The target is the UPF0301 protein HRM2_24640 from Desulforapulum autotrophicum. Its site combines loops, helices and strands, with both nonpolar and charged side chains.

Target sequence: MSPKSSGILKGHFLMAIPGLPDPNFAQTVTCICEHNKTGALGFIINRIHPLLTGQELFEDLKITCNQAIDKIAIHLGGPVQPSGVFVLHGPPFDWHGCLKINDWLGLSNTRDILEAVARQEGPENFIVLLGCAGWGPLQLDNEINDNAWLTIPVSQEILFKTDVKLKWEMTMMQMGIVSDNHSDNSGKA

Starting minibinder, 64 residues: NIPEGSMTDKEYGDLLIRLIKKEYIIMKAEGRLDDFRILHRQVYARTDLQANKKELMDWYKTLN

Folding the sequences together gives this model.
């Protein structure tokens, strides 16, 4: 009866427009992994933990790792569940409880993928995150209707192949956002 | 029950405190205490549990 919920944003990046008051999202790129009637789940993909590396994380989780583990940066995925460990990754998607987001992207949070990543036997493309961003029922829908967010389909290049410091700028470029300061009075001068 | 790959909030806070204490020793030996003060502020802001925030601040006050 009702129209579908305003956009299903699963598999989209969100970017806060200038002036969004929540400082947790200023200049962030957020990957939406679920968006439905119960709410939404996403991860900031362009913030890195200033202290914790893959080595410390996997050692604390008691996961055996090899020499290359110190090259794994830990992303700050958001303010919710700050101790929760998540992996956004490419194929394969047969990890326990893996949420497939689209044909090339999954979200996992179980020991099997973490052990594989620690041994360099996991997905070729991945990022590891602590914490997530969450929206309650209709919250993201209302924020979209209030023009709080810019949205674009997720990009494998931006997610996995772009330096975190460049992800915001690259996403803005893919949106093709151009400031257009067209003044109606300019023609009279 | 499916094992989770996550830490509890307390385990995470305790890990951060352990790591920043280790980093202090390193940065002090390298003469980089100004860099350490920046790191401490970042870790403090990221630490959510009030007990861990208090422990970080109390420990920081003991440093010369």
């Amino acid at each position: 009866m009702s129209p579908k919920s305003s956009g299903i944003l699963k598999g989209h990046f969100l970017m806060a427009i200038p002036g969004l008051p929540d400082p947790n999202f200023a200049q962030t790129v957020t990957c939406i992994c679920e968006h439905n009637k119960t709410g939404a789940l996403g991860f900031i993909i362009n913030r890195i933990h200033p202290l914790l590396t893959g080595q410390e994380l996997f050692e604390d989780l008691k996961i055996t790792c090899n020499q290359a583990i110190d090259k794994i940066a830990i992303h700050l995925g958001g303010p919710v569940q700050p101790s929760g460990v998540f992996v956004l990754h490419g194929p394969p998607f047969d990890w326990h409880g893996c949420l497939k987001i689209n044909d090339w992207l999954g979200l996992s949070n179980t020991r099997d993928i973490l052990e594989a990543v620690a041994r360099q036997e996991g997905p070729e493309n991945f990022i590891v995150l602590l914490g997530c961003a969450g929206w309650g029922p209709l919250q993201l829908d209302n924020e979209i209707n209030d023009n709080a967010w810019l949205t674009i389909p997720v990009s494998q290049e931006i997610l996995f192949k772009t330096d975190v410091k460049l992800k915001w700028e690259m996403t803005m470029m893919q949106m093709g956002i151009v400031s257009d300061n067209h003044s109606d009075n300019s023609g009279k001068a | 029950n499916i094992p989770e790959g996550s830490m509890t909030d307390k385990e995470y806070g305790d890990l951060l405190i352990r790591l920043i204490k280790k980093e202090y020793i390193i940065m002090k030996a390298e003469g980089r205490l100004d860099d350490f003060r920046i790191l401490h502020r970042q870790v403090y802001a990221r630490t959510d549990l009030q007990a861990n925030k208090k422990e970080l601040m109390d420990w920081y006050k003991t440093l010369n």

At the start, the binder's N-terminal loop lies against target Ser83 and Asn109, and its first helix meets target Leu51, Leu52 and Asp60. All structures and binding outcomes here are computed predictions, and none comes from an experiment. Each variant makes substitutions in the running best, initially the starting binder, and is compared with it.

Q: What does Leu16Ala do in the binder's first helix?

A: Predicted binding is reduced. Leu16 has no steady contact with the target, yet the alanine variant cannot be placed reliably. The contacts do not explain this, though leucine may support the binder's own fold.

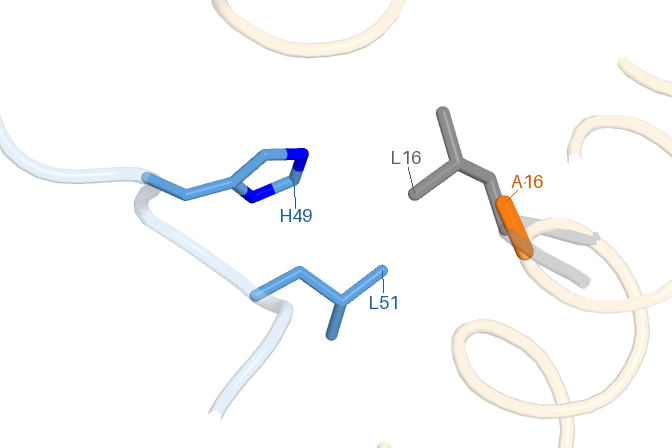
Leu16Ala overlaid on the earlier pose near target His49 and Leu51, with the old side chain gray, the new one orange and target residues blue. Each close-up shows one of several predicted models, with close polar atoms joined by dashes; the text counts only contacts that most of the models share.

Q: How does Met7Ser, in the N-terminal loop, fare?

A: It is a poorer predicted binder. Met7 rests against target Leu57 and Ser83 and hydrogen-bonds to the latter through its backbone. With serine the pose is uncertain, suggesting that the long nonpolar side chain helps seat the loop.

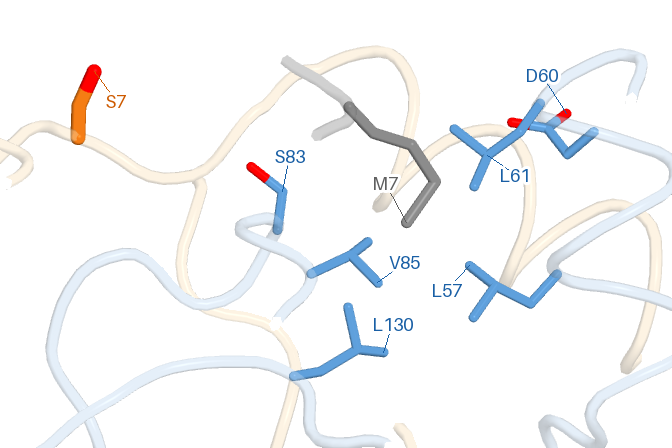
Met7Ser overlaid on the earlier pose near target Leu57, Leu61 and Ser83.

Q: What follows from Leu19Tyr + Arg46Lys, one in each helix?

A: Predicted affinity decreases. Leu19 lies against target Leu51, while Arg46 grazes target Pro79 and Pro82. The variant has no dependable pose, and neither substitution can be blamed alone.

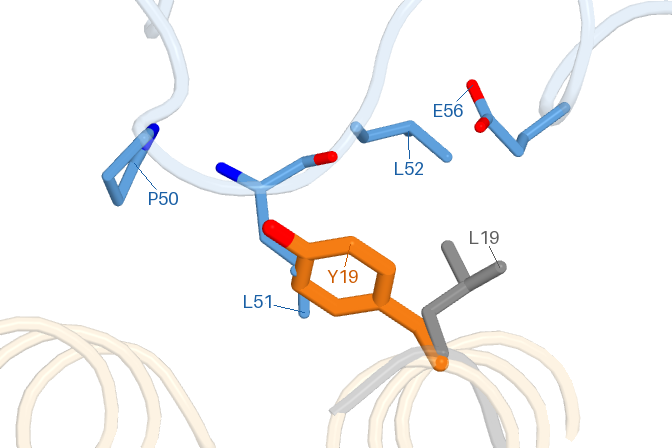
Leu19Tyr overlaid on the earlier pose near target Leu51, Leu52 and Glu56.

Q: How does Leu19Arg compare?

A: It is a far better predicted binder and becomes the running best. Where leucine meets only target Leu51, arginine lies along target Leu51, Leu52 and Glu56 and forms a salt bridge with the glutamate. Its hydrocarbon stem and charged tip probably suit this border between nonpolar and acidic surface. Binder Tyr12 and Leu16 also gain contact with target Leu52, although Gly5 loses a backbone hydrogen bond to target Asn109.

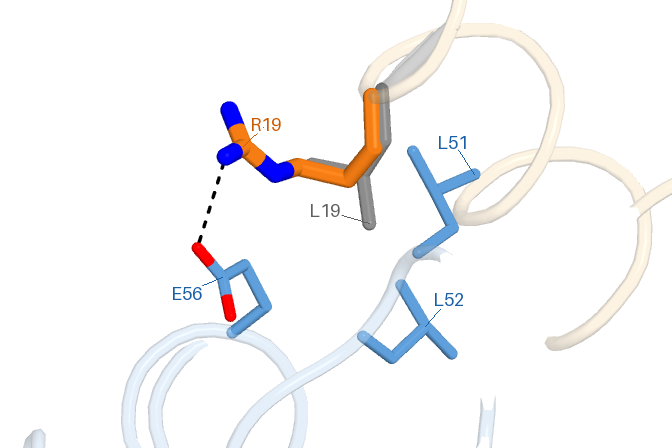
Leu19Arg beside target Leu51, Leu52 and Glu56.

Q: What happens with Asn1Met + Glu11Arg?

A: Predicted binding is reduced. At the binder's N-terminus, methionine replaces a hydrogen bond to target His96 with glancing contacts. In the first helix, Arg11 makes a salt bridge and a hydrogen bond with target Asp60, which Glu11 hardly reaches. The loss may outweigh these gains, but the two effects cannot be separated.

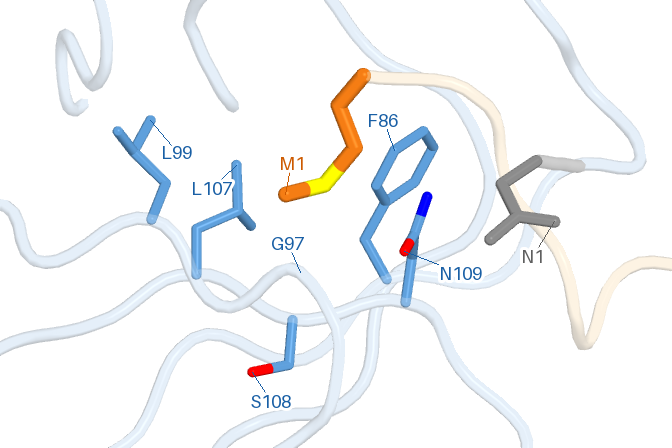
Asn1Met near target Phe86 and Asn109, with the old binder overlaid on the new pose.

Q: What is the effect of Ser6Ala in the N-terminal loop?

A: Predicted affinity decreases. Ser6 sits against target Gly84 and hydrogen-bonds to the backbone of target Val85, whereas alanine only brushes target Leu61. Binder Met7 also loses its backbone pairing with target Ser83, so the hydroxyl may help align the loop.

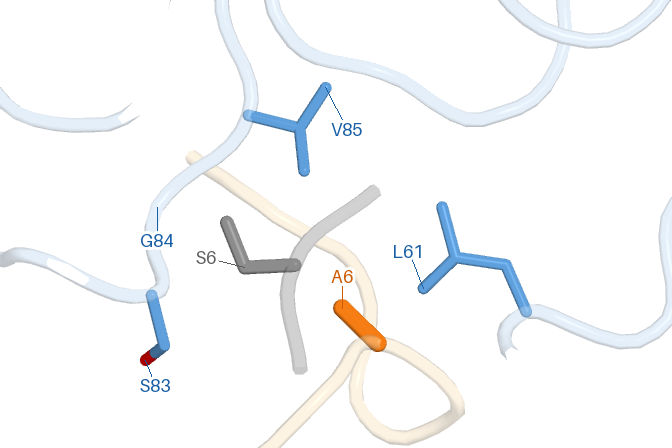
Ser6Ala beside target Leu61, Ser83, Gly84 and Val85.

Q: Where does Ile20Tyr + Glu23Val, in the first helix, rank?

A: This variant is a poorer predicted binder. Both positions skim target Leu51 before and after. Elsewhere some contacts form, but binder Met7 parts from target Leu61 and Tyr12 from target Leu52, so the cost may be indirect.

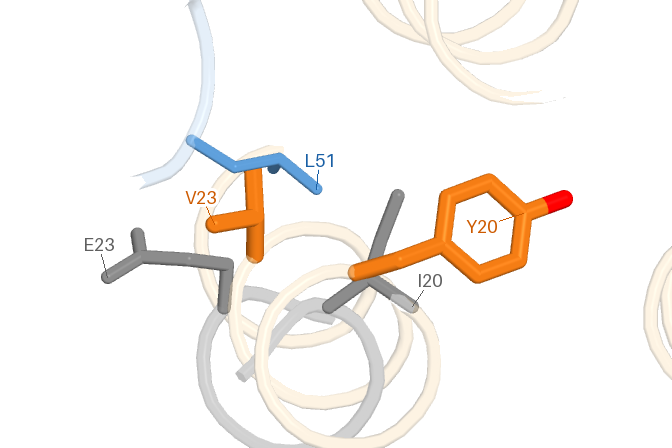
Ile20Tyr + Glu23Val beside target Leu51.

Q: What comes of Ser6Leu + Val43Leu?

A: Predicted binding is essentially unchanged, and the running best stays. Leu6 gives up serine's hydrogen bond for light contacts, including target Leu61 and Leu114. Position 43, in the second helix, meets target Pro50 and Leu51 either way. Gains elsewhere, such as binder Leu39 against target Leu51, may offset the lost bond.

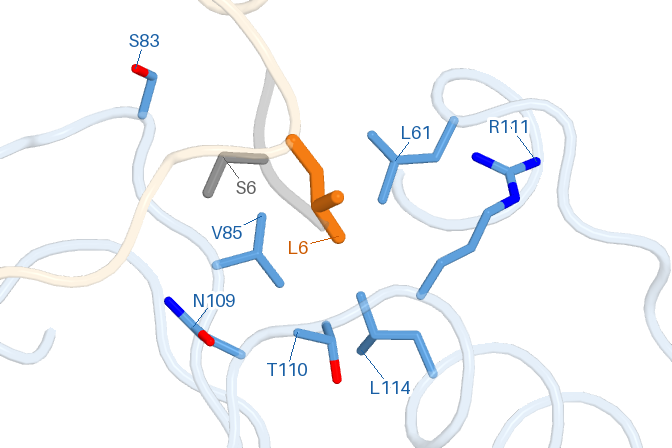
Ser6Leu near target Leu61, Val85, Arg111 and Leu114.

Q: How does Arg19Gly fare?

A: Predicted affinity decreases sharply. Glycine has no side chain to cover target Leu51 and Leu52 or pair with target Glu56, and no reliable pose emerges. It may also loosen the helix.

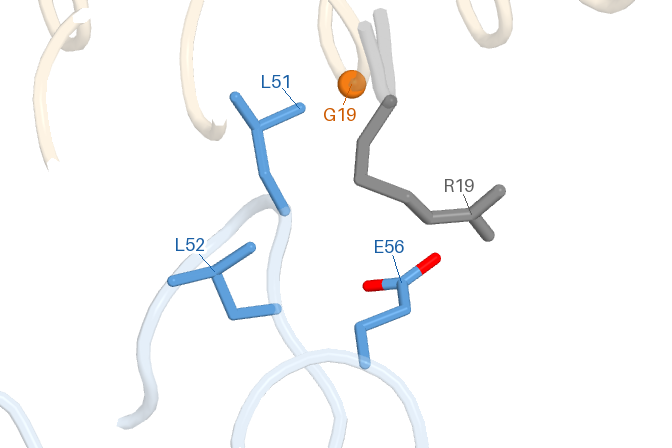
Arg19Gly beside target Leu51, Leu52 and Glu56.

Q: What about Arg18Gly, one position earlier?

A: Predicted binding is greatly reduced. The salt bridge to target Asp60 disappears, and glycine makes no lasting contact. Binder Glu11 now lies close to that aspartate, so repulsion probably adds to the loss.

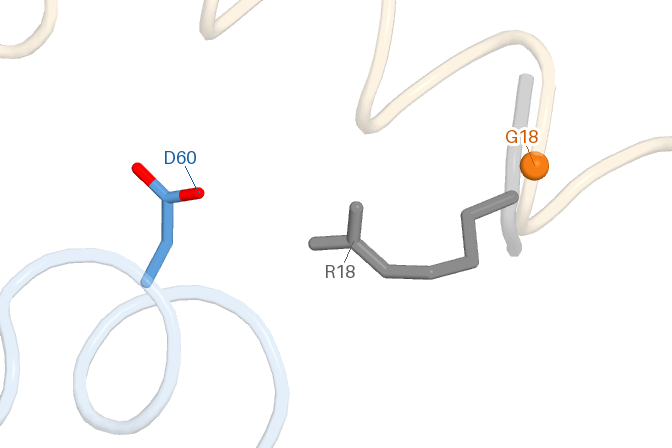
Arg18Gly beside target Asp60.

Q: What does Glu11Asp + Asp48Glu do?

A: The result is a poorer predicted binder. Glu11 only grazes target Asp60, but Asp11 brings a like charge close to it, a plausible penalty. In the loop after the second helix, position 48 moves from target Pro79 to Pro82. Either substitution could be responsible.

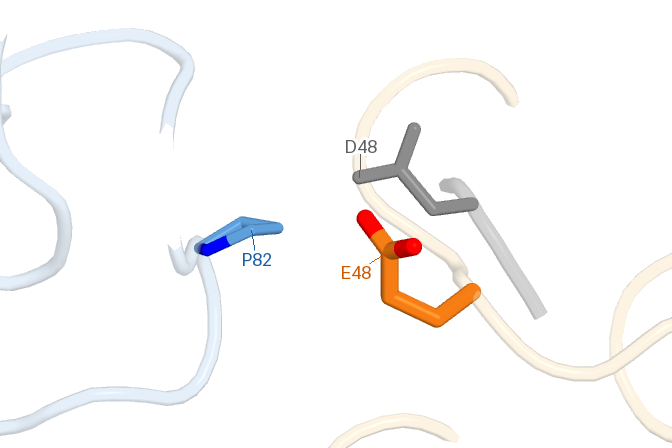
Asp48Glu near target Pro82, with the old binder overlaid on the new pose.

Q: How does Asn1Ser + Arg19Phe compare?

A: It is a far poorer predicted binder. No trustworthy pose replaces the one in which Asn1 bonds to target His96 and Arg19 pairs with target Glu56. Phenylalanine's inability to form that salt bridge fits the other results at position 19, though Asn1Ser may contribute.

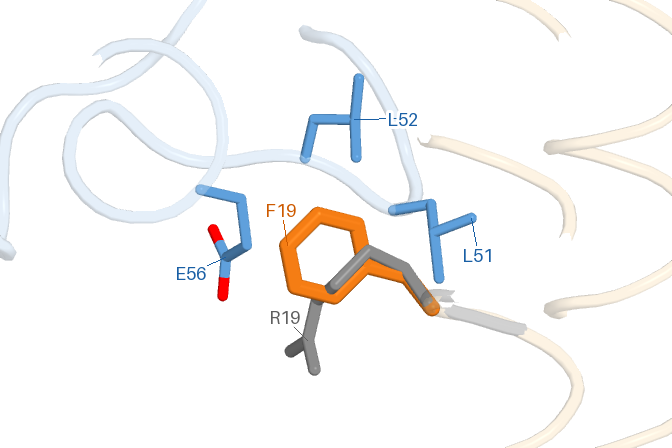
Arg19Phe overlaid on the earlier pose near target Leu51, Leu52 and Glu56.

Q: What happens with Asp9Asn + Asp48Pro?

A: Predicted binding is improved, and both substitutions enter the running best. Asn9, in the first helix, keeps aspartate's hydrogen bond to target Ser83 and also bonds through its backbone. Pro48 rests on target Pro82, where Asp48 meets target Pro79. Binder Glu23 and Leu39 also settle against target Leu51. Added hydrogen bonding and nonpolar contact may both help, but neither substitution is tested alone.

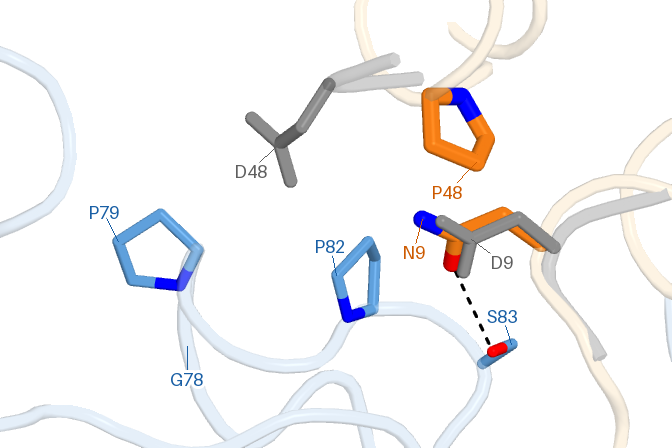
Asp9Asn + Asp48Pro beside target Pro79, Pro82 and Ser83.

Q: What is the effect of Arg46Leu in the second helix?

A: Predicted affinity increases, making this the running best. Arginine contacts target Leu76, and leucine keeps that contact while adding target His49 and Pro50. A compact hydrophobic side chain seems to fit this largely nonpolar patch better.

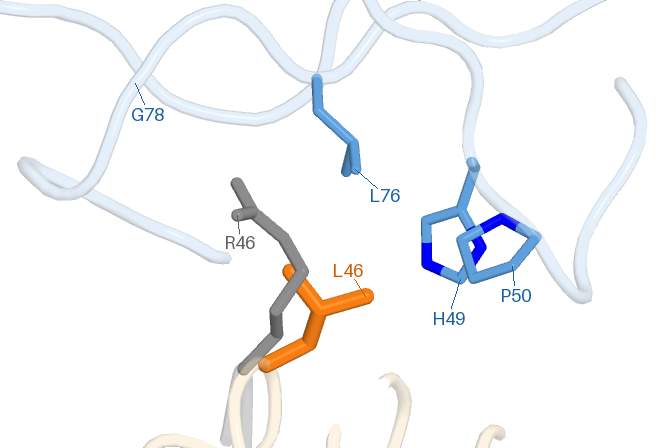
Arg46Leu beside target His49, Pro50 and Leu76.

Q: Where does Ile20Val + Leu46Asp rank?

A: Predicted binding is greatly reduced. The shorter Val20 keeps little of isoleucine's contact with target Leu51. Asp46 loses target His49 and Pro50 and scarcely reaches target Leu76. Both changes thin the nonpolar packing, and a carboxylate is probably costly on this patch.

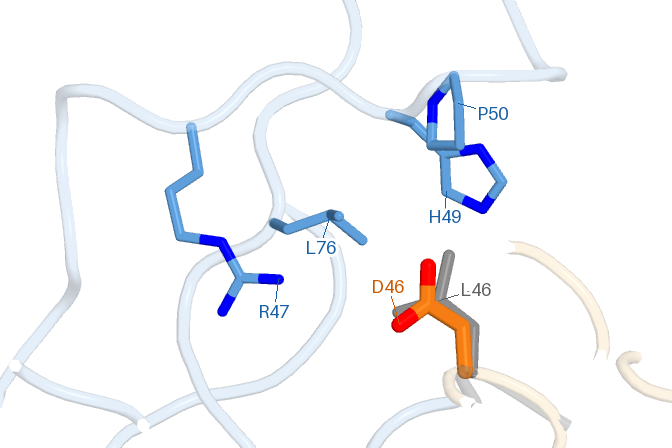
Leu46Asp near target Arg47, His49, Pro50 and Leu76.

Q: What follows from Ser6Val + Thr8Val in the N-terminal loop?

A: Predicted affinity decreases. Val6 trades serine's contact with target Gly84 for target Leu61, Thr110, Arg111 and Leu114. Val8 pairs its backbone with target Ser83, which Thr8 only brushes. However, the pose shifts, and binder Met7 loses both target Leu57 and its hydrogen bonds to target Ser83. The new contacts apparently do not repay that displacement.

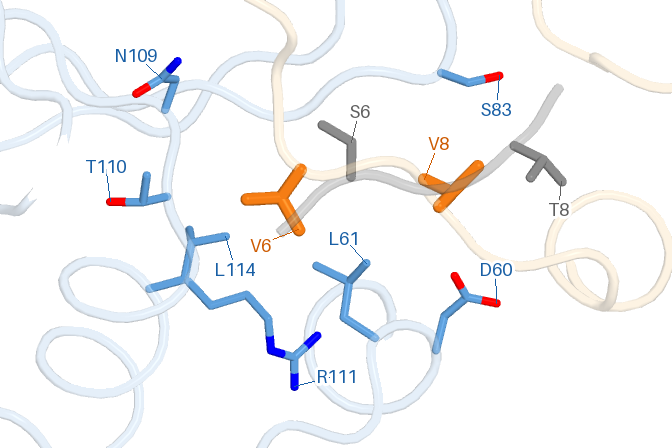
Ser6Val + Thr8Val near target Leu61, Ser83, Arg111 and Leu114.

The best design overall carries Asp9Asn + Leu19Arg + Arg46Leu + Asp48Pro. It is a far better predicted binder than the start, with a confidently modelled interface.

Final sequence: NIPEGSMTNKEYGDLLIRRIKKEYIIMKAEGRLDDFRILHRQVYALTPLQANKKELMDWYKTLN

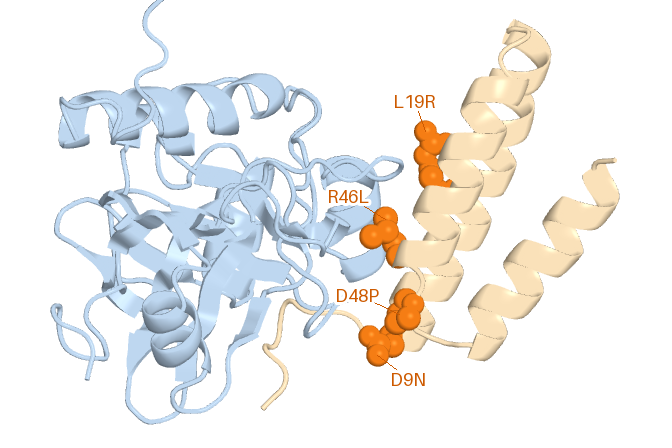
The final complex, with the target pale blue, the binder pale orange and side chains that differ from the start as orange spheres.

The predictions favor arginines at binder positions 18 and 19, facing target Asp60 and Glu56, with the stem of Arg19 covering target Leu51 and Leu52. Binder Tyr12, Leu15, Leu16, Ile20, Leu39 and Val43 supply hydrophobic packing around those leucines, and leucine at 46 extends it to target His49, Pro50 and Leu76. Along target Pro82 to Val85, the favored arrangement has a hydrogen-bonding serine at binder position 6, a long nonpolar methionine at 7, and Asn9 together with Pro48.

They disfavor removing either arginine, bringing acidic groups close to target Asp60 or the patch around target Leu76, shrinking binder Met7 or Leu16, and adding loop contacts that pull Met7 out of place.